# A nanobody against a DUF1795 domain protein

The target was a DUF1795 domain-containing protein from a Chitinivibrionales bacterium, and the starting design was a 115-residue nanobody.

Target sequence: MRHFMRPRFAAPALAILALQCAAPLEHFYPDTYFPADGVYQNKSLRFSLTFRGGWRLTTDPRDMRGASRNFARELQERHAELLFAGTTVEGNQGVRGIAANLNIPYNEYADRIREINREDVHEDLGITETIIDGIPMVRWDYTVSGFRFVEFFFVLDTYNVRIAFWTRPAIFERFESVYLDIMSSLDFISRY

Starting nanobody: QVQLQESGGGLVQPGGSLRLSCAASGSISSIYLMGWYRQPPGKQREWVATILQDGKIFYADSVKGRFAISRDNAKNTVYLQMNDLKPEDTAVYYCNAYRRSRRSWGQGTQVTVSS

Computed backbone of the complex, before any changes:
């Protein structure tokens, strides 16, 4: 369970982007994930995602364990925020969301993250431009430390957002559609 | 707050054309993208086309080559030129704008392609 959270992070990559004076995000409250419904809400960025299939998400860095807590701290030092991190109840799949106030195009953000992580990525399986419910995104497929990742890059207002899912390569094909379903549940919420 | 007003819907024969318009007003200075969606009878709303602030354009596969989205920045208006219309294009068409992490929707305009 805890060991799925040990991919080599692109923390140095975010440090390079943070040198561009990204503004810190507003705080996210621990109650932004509703496990009974599988709904993540972010009231500061005004979006929601529905995590079908039994996910455990942590949204408060102080409640995160081990490597996720260290990663959240490193991101904050570089003016980025770990929005959530989690696994399935079975512990065989992971997810994380990251935001930074860089105000750059979604495809440029993806290219910079790929370049910065080039030495840590074992296989770069390529990028695809895609669009989910009218929101353009880059999808990046890659492997790191024996895990198979798919990562989505997009923009919410001035915020560059990336959401990564990972599992072992042998079962990725079985669960890819779940990740696409979660991303397709992206919805925008009102403050009311 | 962005307010959107669609116009240009109507009844048209198969093979015909219509041009939809969507005028944006209110707090429009930071609109990141605008687009068109449609809701066919008895079906869920589906995405049709998107235009970004920088002019980049995307189309759903079902309309590519037949529909054209464009923007007049001076009028804050987005258009959807619909050519070679088919009965399956019959739907309520909605304009959408994305600004400051909010989507704004118009009231919709009916397009009916008679069989």
């Amino acid at each position: 369970m805890r060991h799925f959270m040990r991919p080599r992070f692109a923390a140095p990559a975010l440090a390079i982007l943070a040198l561009q004076c990204a503004a810190p995000l507003e705080h996210f409250y621990p109650d932004t994930y509703f496990p009974a419904d599988g709904v993540y809400q972010n009231k500061s960025l005004r979006f929601s995602l529905t995590f079908r299939g039994g996910w455990r998400l942590t949204t408060d860095p102080r409640d995160m364990r081990g490597a996720s807590r260290n990663f959240a701290r490193e991101l904050q030092e570089r003016h980025a925020e770990l929005l959530f991190a989690g696994t399935t109840v079975e512990g065989n799949q992971g997810v994380r969301g990251i935001a930074a106030n860089l105000n750059i195009p979604y495809n440029e953000y993806a290219d910079r993250i790929r370049e910065i992580n080039r030495e840590d990525v074992h296989e770069d399986l390529g990028i695809t431009e895609t669009i989910i419910d009218g929101i353009p995104m880059v999808r990046w497929d890659y492997t790191v430390s024996g895990f198979r990742f798919v990562e989505f890059f997009f923009v919410l207002d001035t915020y560059n957002v990336r959401i990564a899912f990972w599992t072992r390569p042998a079962i990725f094909e079985r669960f890819e559609s779940v990740y696409l379903d979660i991303m397709s549940s992206l919805d925008f919420i009102s403050r009311y | 707050q962005v307010q959107l007003q669609e116009s240009g819907g109507g009844l048209v024969q198969p093979g015909g054309s219509l041009r939809l318009s969507c005028a944006a007003s209110g707090s429009i200075s930071s609109i990141y993208l605008m687009g068109w969606y449609r809701q066919p009878p008895g079906k869920q709303r589906e995405w049709v086309a998107t235009i970004l602030q920088d002019g980049k354009i995307f189309y759903a596969d079902s309309v590519k080559g037949r529909f054209a989205i464009s923007r007049d920045n001076a009028k804050n208006t987005v258009y959807l030129q619909m050519n070679d219309l088919k009965p399956e294009d019959t739907a309520v068409y909605y304009c959408n704008a994305y600004r400051r992490s909010r989507r704004s929707w118009g009231q919709g305009t009916q397009v009916t392609v008679s069989s």

Residues are numbered sequentially along each chain, not by an antibody scheme. All structures and outcomes were computed, and none was tested experimentally.

The nanobody sat against the target's strands and loops. Its framework and CDR2 covered target residues 131 to 136, with Trp47, Leu52 and Phe58 packing there while Tyr37 and Thr50 hydrogen-bonded to the backbone. Tyr32 of CDR1 lay on the target's Val155, and CDR3 reached across the target's Arg46, Leu156, Asp157 and Phe188. Each candidate was made from, and compared with, the best design so far, the incumbent.

## F58L+S101D

F58L+S101D was a large loss for predicted binding, and the model could not place the nanobody with confidence. Binder Phe58 had packed on the target's Ile131 and Pro136, while Ser101 had hydrogen-bonded to the backbone of target Leu45 and lain against Arg46. Leucine offers less flat surface, and aspartate would bring a negative charge near target Asp157. Either could have been responsible.

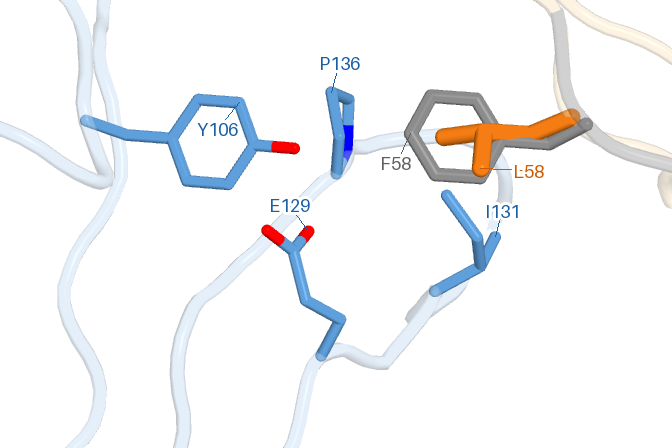
F58L near target Ile131 and Pro136, with the old side chain gray, the new one orange and target residues blue. Dashes in these pictures mark polar contacts in a single prediction; only those that persist from model to model count as bonds in the text.

## Y32F

Y32F pushed predicted binding downward. Binder Tyr32 had rested on the target's Val155, whereas phenylalanine only grazed Asp157. Since the two differ by just a hydroxyl, that group may have helped seat the ring.

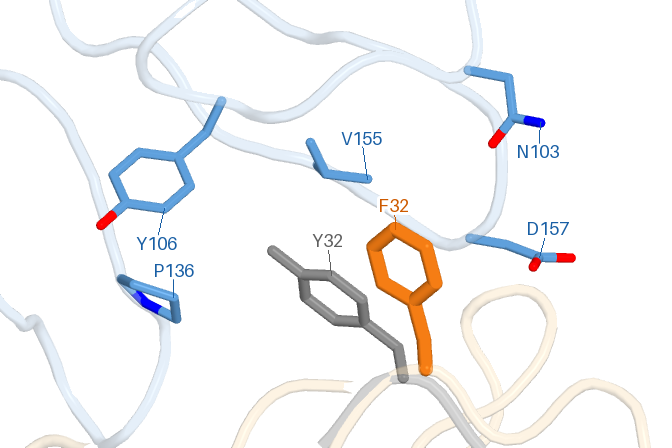
Y32F near target Val155 and Asp157.

## T50E

Compared with the incumbent, T50E produced much looser predicted binding, with no dependable pose. Binder Thr50 had hydrogen-bonded to the backbone of target Gly134. Glutamate is longer and cannot donate a hydrogen bond when charged, so it probably suited this close approach poorly.

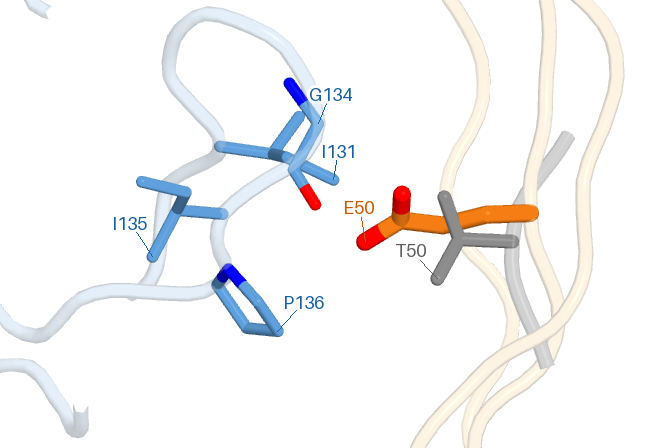
T50E near target Gly134 and Ile135.

## R102N+R103Y

R102N+R103Y was a heavy loss for modelled binding and left the pose uncertain. Binder Arg102 had sat near the like charges of target Arg46 and Arg191, while Arg103 had hydrogen-bonded to the backbone of Asp133 and packed on Phe188. Any relief of repulsion at 102 may have been outweighed by losing the arginine at 103, although the mutations were not separated.

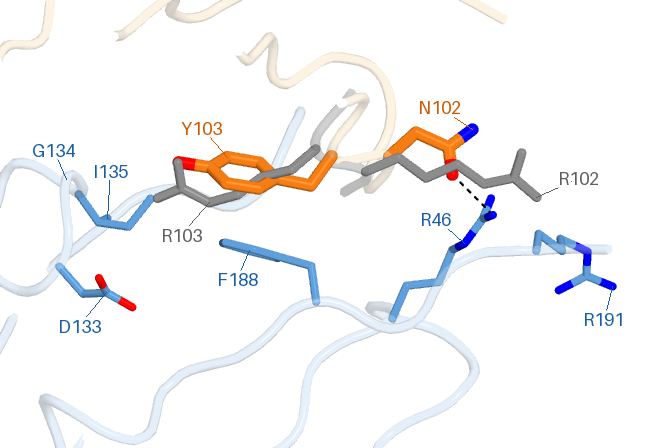
R102N+R103Y near target Arg46, Asp133, Phe188 and Arg191.

## Y32G+F58L

Y32G+F58L drove predicted binding sharply downward, and no reliable complex emerged. The binder gave up the rings that had covered target Val155 and the Ile131 and Pro136 patch. Shrinking both plausibly removed too much packing.

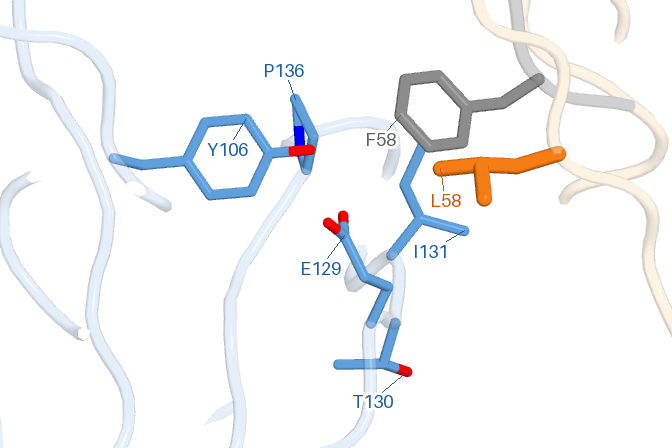
F58L near target Tyr106, Ile131 and Pro136.

## F58L+R100L

F58L+R100L gave far looser computed binding than the incumbent, again without a settled pose. Binder Arg100 had lain against target Asp157, an acid to which leucine offers no polar partner. F58L had now appeared in three unsuccessful candidates, which cast suspicion on it, but it was never tried alone.

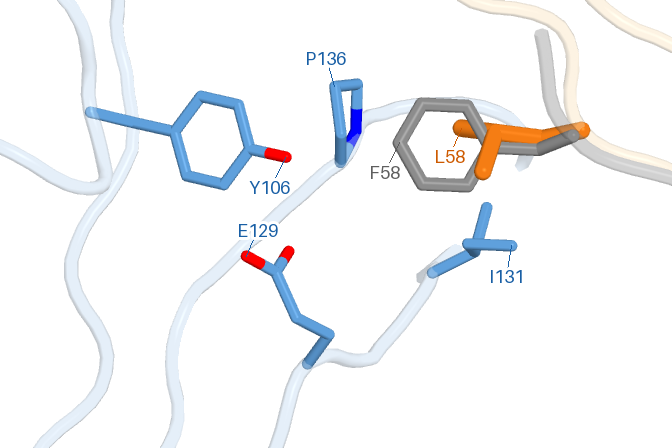
F58L near target Glu129, Ile131 and Pro136.

## Y98R+R100N

Y98R+R100N was a major loss for predicted binding, and the nanobody's position became unclear. Binder Tyr98 had packed on target Leu156 and Phe188, a nonpolar surface likely to be inhospitable to arginine's charge. The simultaneous removal of Arg100 from beside target Asp157 prevented a firm attribution.

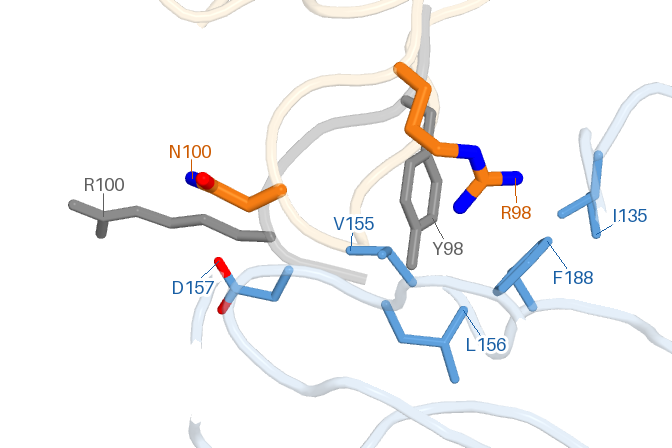
Y98R+R100N near target Leu156, Asp157 and Phe188.

## R100N+S101N

R100N+S101N moved predicted binding upward, and the candidate became the incumbent. Binder Asn100 only brushed target Arg46 and Asp157. Asn101 lacked serine's hydrogen bond to the backbone of target Leu45, but packed on Leu45, Arg46 and Leu156 and bonded to the backbone of Asp157. Its longer, neutral side chain seemed to bridge these segments, though the gain belonged to the pair. R100N was evidently tolerable here, making Y98R the likelier problem in the previous candidate.

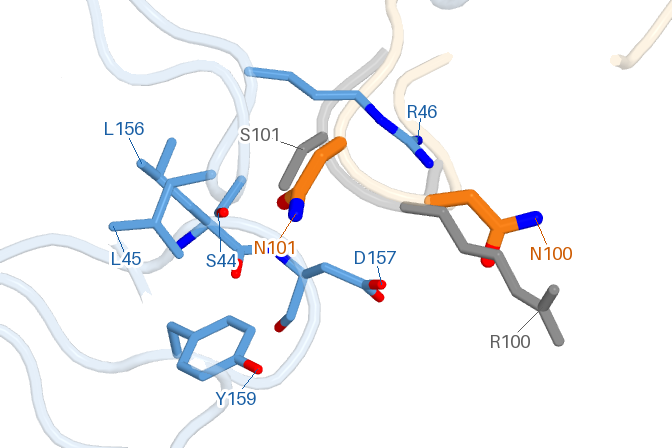
R100N+S101N near target Leu45, Arg46, Leu156 and Asp157.

## N101G+R103L

N101G+R103L produced much weaker predicted binding than the new incumbent. Binder Gly101 lost asparagine's packing and its hydrogen bond to target Asp157, keeping only glancing contacts. Leu103 still lay on target Phe188 but no longer bonded to the backbone of Asp133. Nonpolar contact alone apparently could not replace these polar attachments.

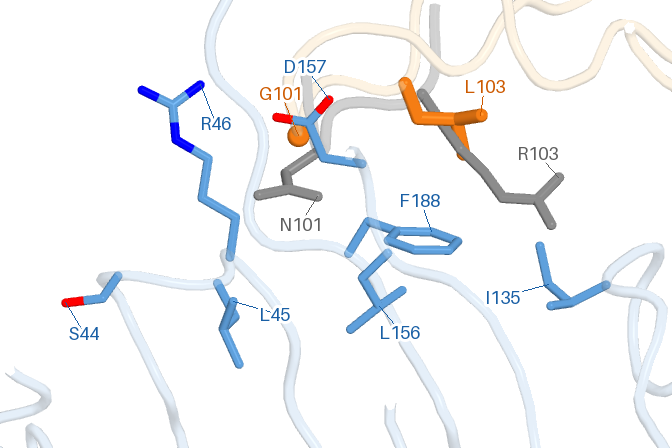
N101G+R103L near target Arg46, Asp157 and Phe188.

## Y98M+R102I

Y98M+R102I was a gain for predicted binding, and both mutations were carried forward. Binder Met98 packed on target Ile135 and Phe188, where tyrosine had met Leu156 and Phe188. Ile102 touched target Arg46, Ile189 and Arg191, whereas Arg102 in the incumbent had packed only on Arg191.

Nearby, binder Asn101 gained a hydrogen bond to the backbone of target Leu45. Binder Arg103 gained a salt bridge with target Asp133 and a main-chain hydrogen bond with Ile189. A flexible nonpolar residue at 98 and removal of a positive charge from between the target's arginines may together have let CDR3 settle closer.

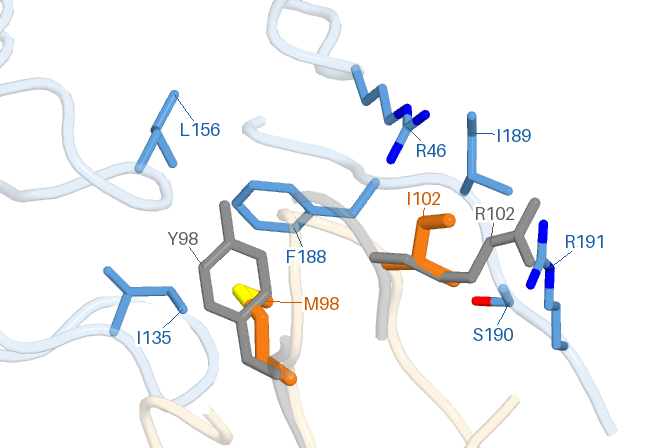
Y98M+R102I near target Arg46, Ile135, Phe188, Ile189 and Arg191.

## R103N

R103N sent modelled binding steeply downward. Binder Asn103 kept the packing on target Phe188, but lost the salt bridge and hydrogen bond to Asp133 and the main-chain pairing with Ile189 and Arg191. Binder Asn101 also let go of target Leu156 and Asp157, and Ile102 of Ile189. This single mutation suggested that arginine's reach and charge held the surrounding loop in place.

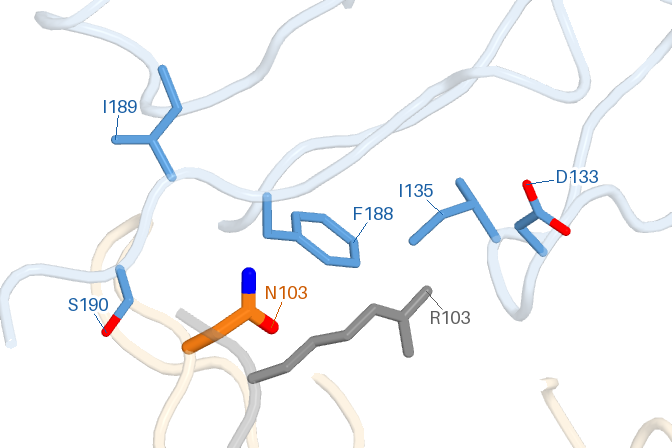
R103N near target Asp133, Phe188 and Ile189.

## T50H+S104D

T50H+S104D gave far looser predicted binding than the incumbent, with no trustworthy pose. Binder Ser104 had only skimmed target Arg191, while Thr50 had bonded to the backbone of Gly134. Histidine, like glutamate before it, may have been too large for position 50, though the aspartate could also have contributed.

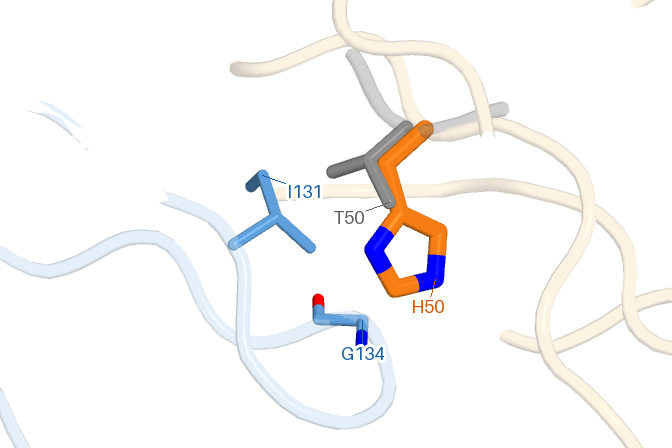
T50H near target Ile131 and Gly134.

## I57K

I57K was a gain for computed binding and joined the incumbent. Neither isoleucine nor lysine at this CDR2 position made lasting contact with the target. Elsewhere, binder Leu33 began to pack on target Ile135, and Asn101 lost some packing on Asp157. These contacts did not readily explain the improvement.

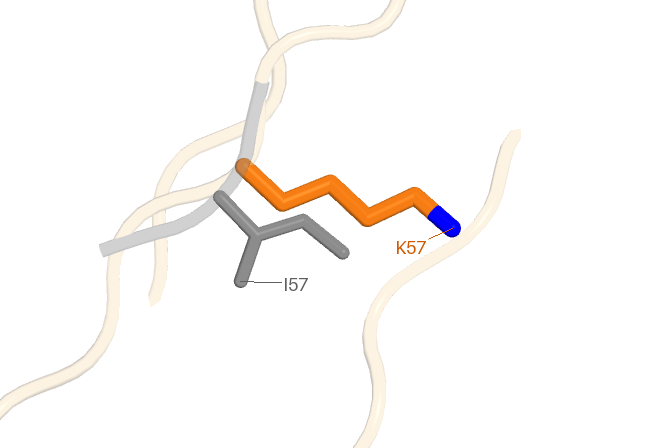
I57K, with no target residue close enough to be drawn.

## I102K

I102K pushed predicted binding far downward. Binder Lys102 hydrogen-bonded to the backbone of target Tyr192, but gave up isoleucine's packing and put a positive charge near target Arg46. Binder Arg103 lost its main-chain pairing with target Ile189 and Arg191, and binder Arg45 its hydrogen bond to Tyr192. Repulsion and poorer packing probably outweighed the new bond.

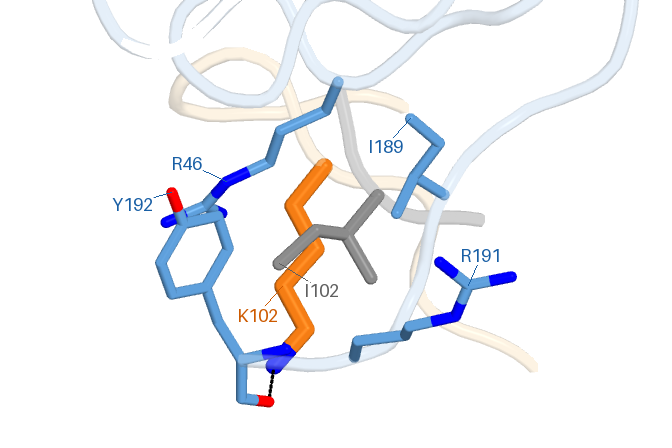
I102K near target Arg46, Ile189, Arg191 and Tyr192.

## K56T+I102L

K56T+I102L produced much looser predicted binding than the incumbent. Binder Lys56 had only grazed target Asn107, and threonine made no persistent contact. Leu102 packed on target Arg46 and Ser190, leaving Ile189 and Arg191. Hydrogen bonds from binder Arg45, Asn101 and Arg103 to target Tyr192, Leu45 and Ile189, respectively, disappeared. Isoleucine's beta-branching may have favored the extended backbone needed here, although a contribution from K56T could not be excluded.

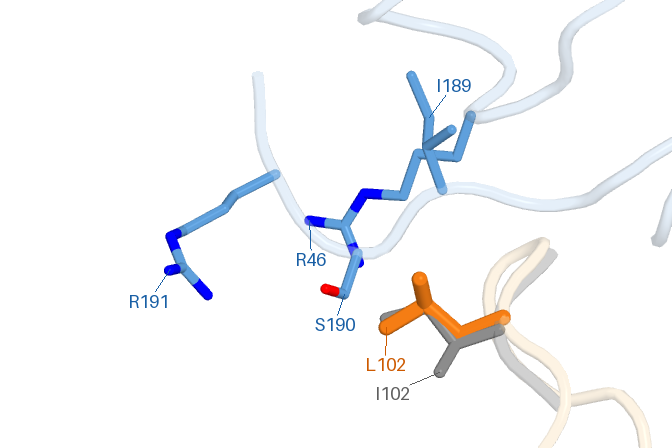
I102L near target Arg46, Ile189, Ser190 and Arg191.

## The final design

The best design carried I57K+Y98M+R100N+S101N+R102I. It was predicted to bind far better than the start, with a confidently modelled interface.

Final nanobody: QVQLQESGGGLVQPGGSLRLSCAASGSISSIYLMGWYRQPPGKQREWVATILQDGKKFYADSVKGRFAISRDNAKNTVYLQMNDLKPEDTAVYYCNAMRNNIRSWGQGTQVTVSS

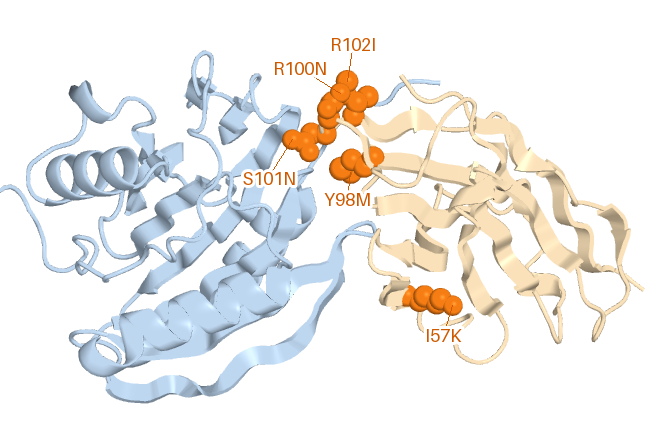
The final complex, with the target pale blue, the binder pale orange and side chains that differ from the start as orange spheres.

## What this target wants from a binder

The predictions favored a CDR3 that paired backbone to backbone with the target's C-terminal stretch. Binder Arg103 was central, bridging to target Asp133 while lying on Phe188, and framework Arg45 and Trp105 extended the contact to Tyr192. Position 102 did best with neutral, beta-branched isoleucine between the target's arginines. Position 101 suited an asparagine that reached the backbones of target Leu45 and Asp157, accompanied by Asn100, and position 98 suited nonpolar methionine against Phe188.

Elsewhere, the favored design kept binder Trp47, Leu52 and Phe58 over the target's Ile131 to Pro136 segment, Tyr37 and a small Thr50 bonded to its backbone, and Tyr32 on Val155. Lysine at 57 helped for reasons that remained unclear.

The predictions argued against replacing Arg103 or Tyr32, enlarging Thr50, or placing a positive charge at 102. Less certainly, because they came only in pairs with other mutations, they also disfavored leucine at 58 or 102, arginine at 98, and aspartate or glycine at 101.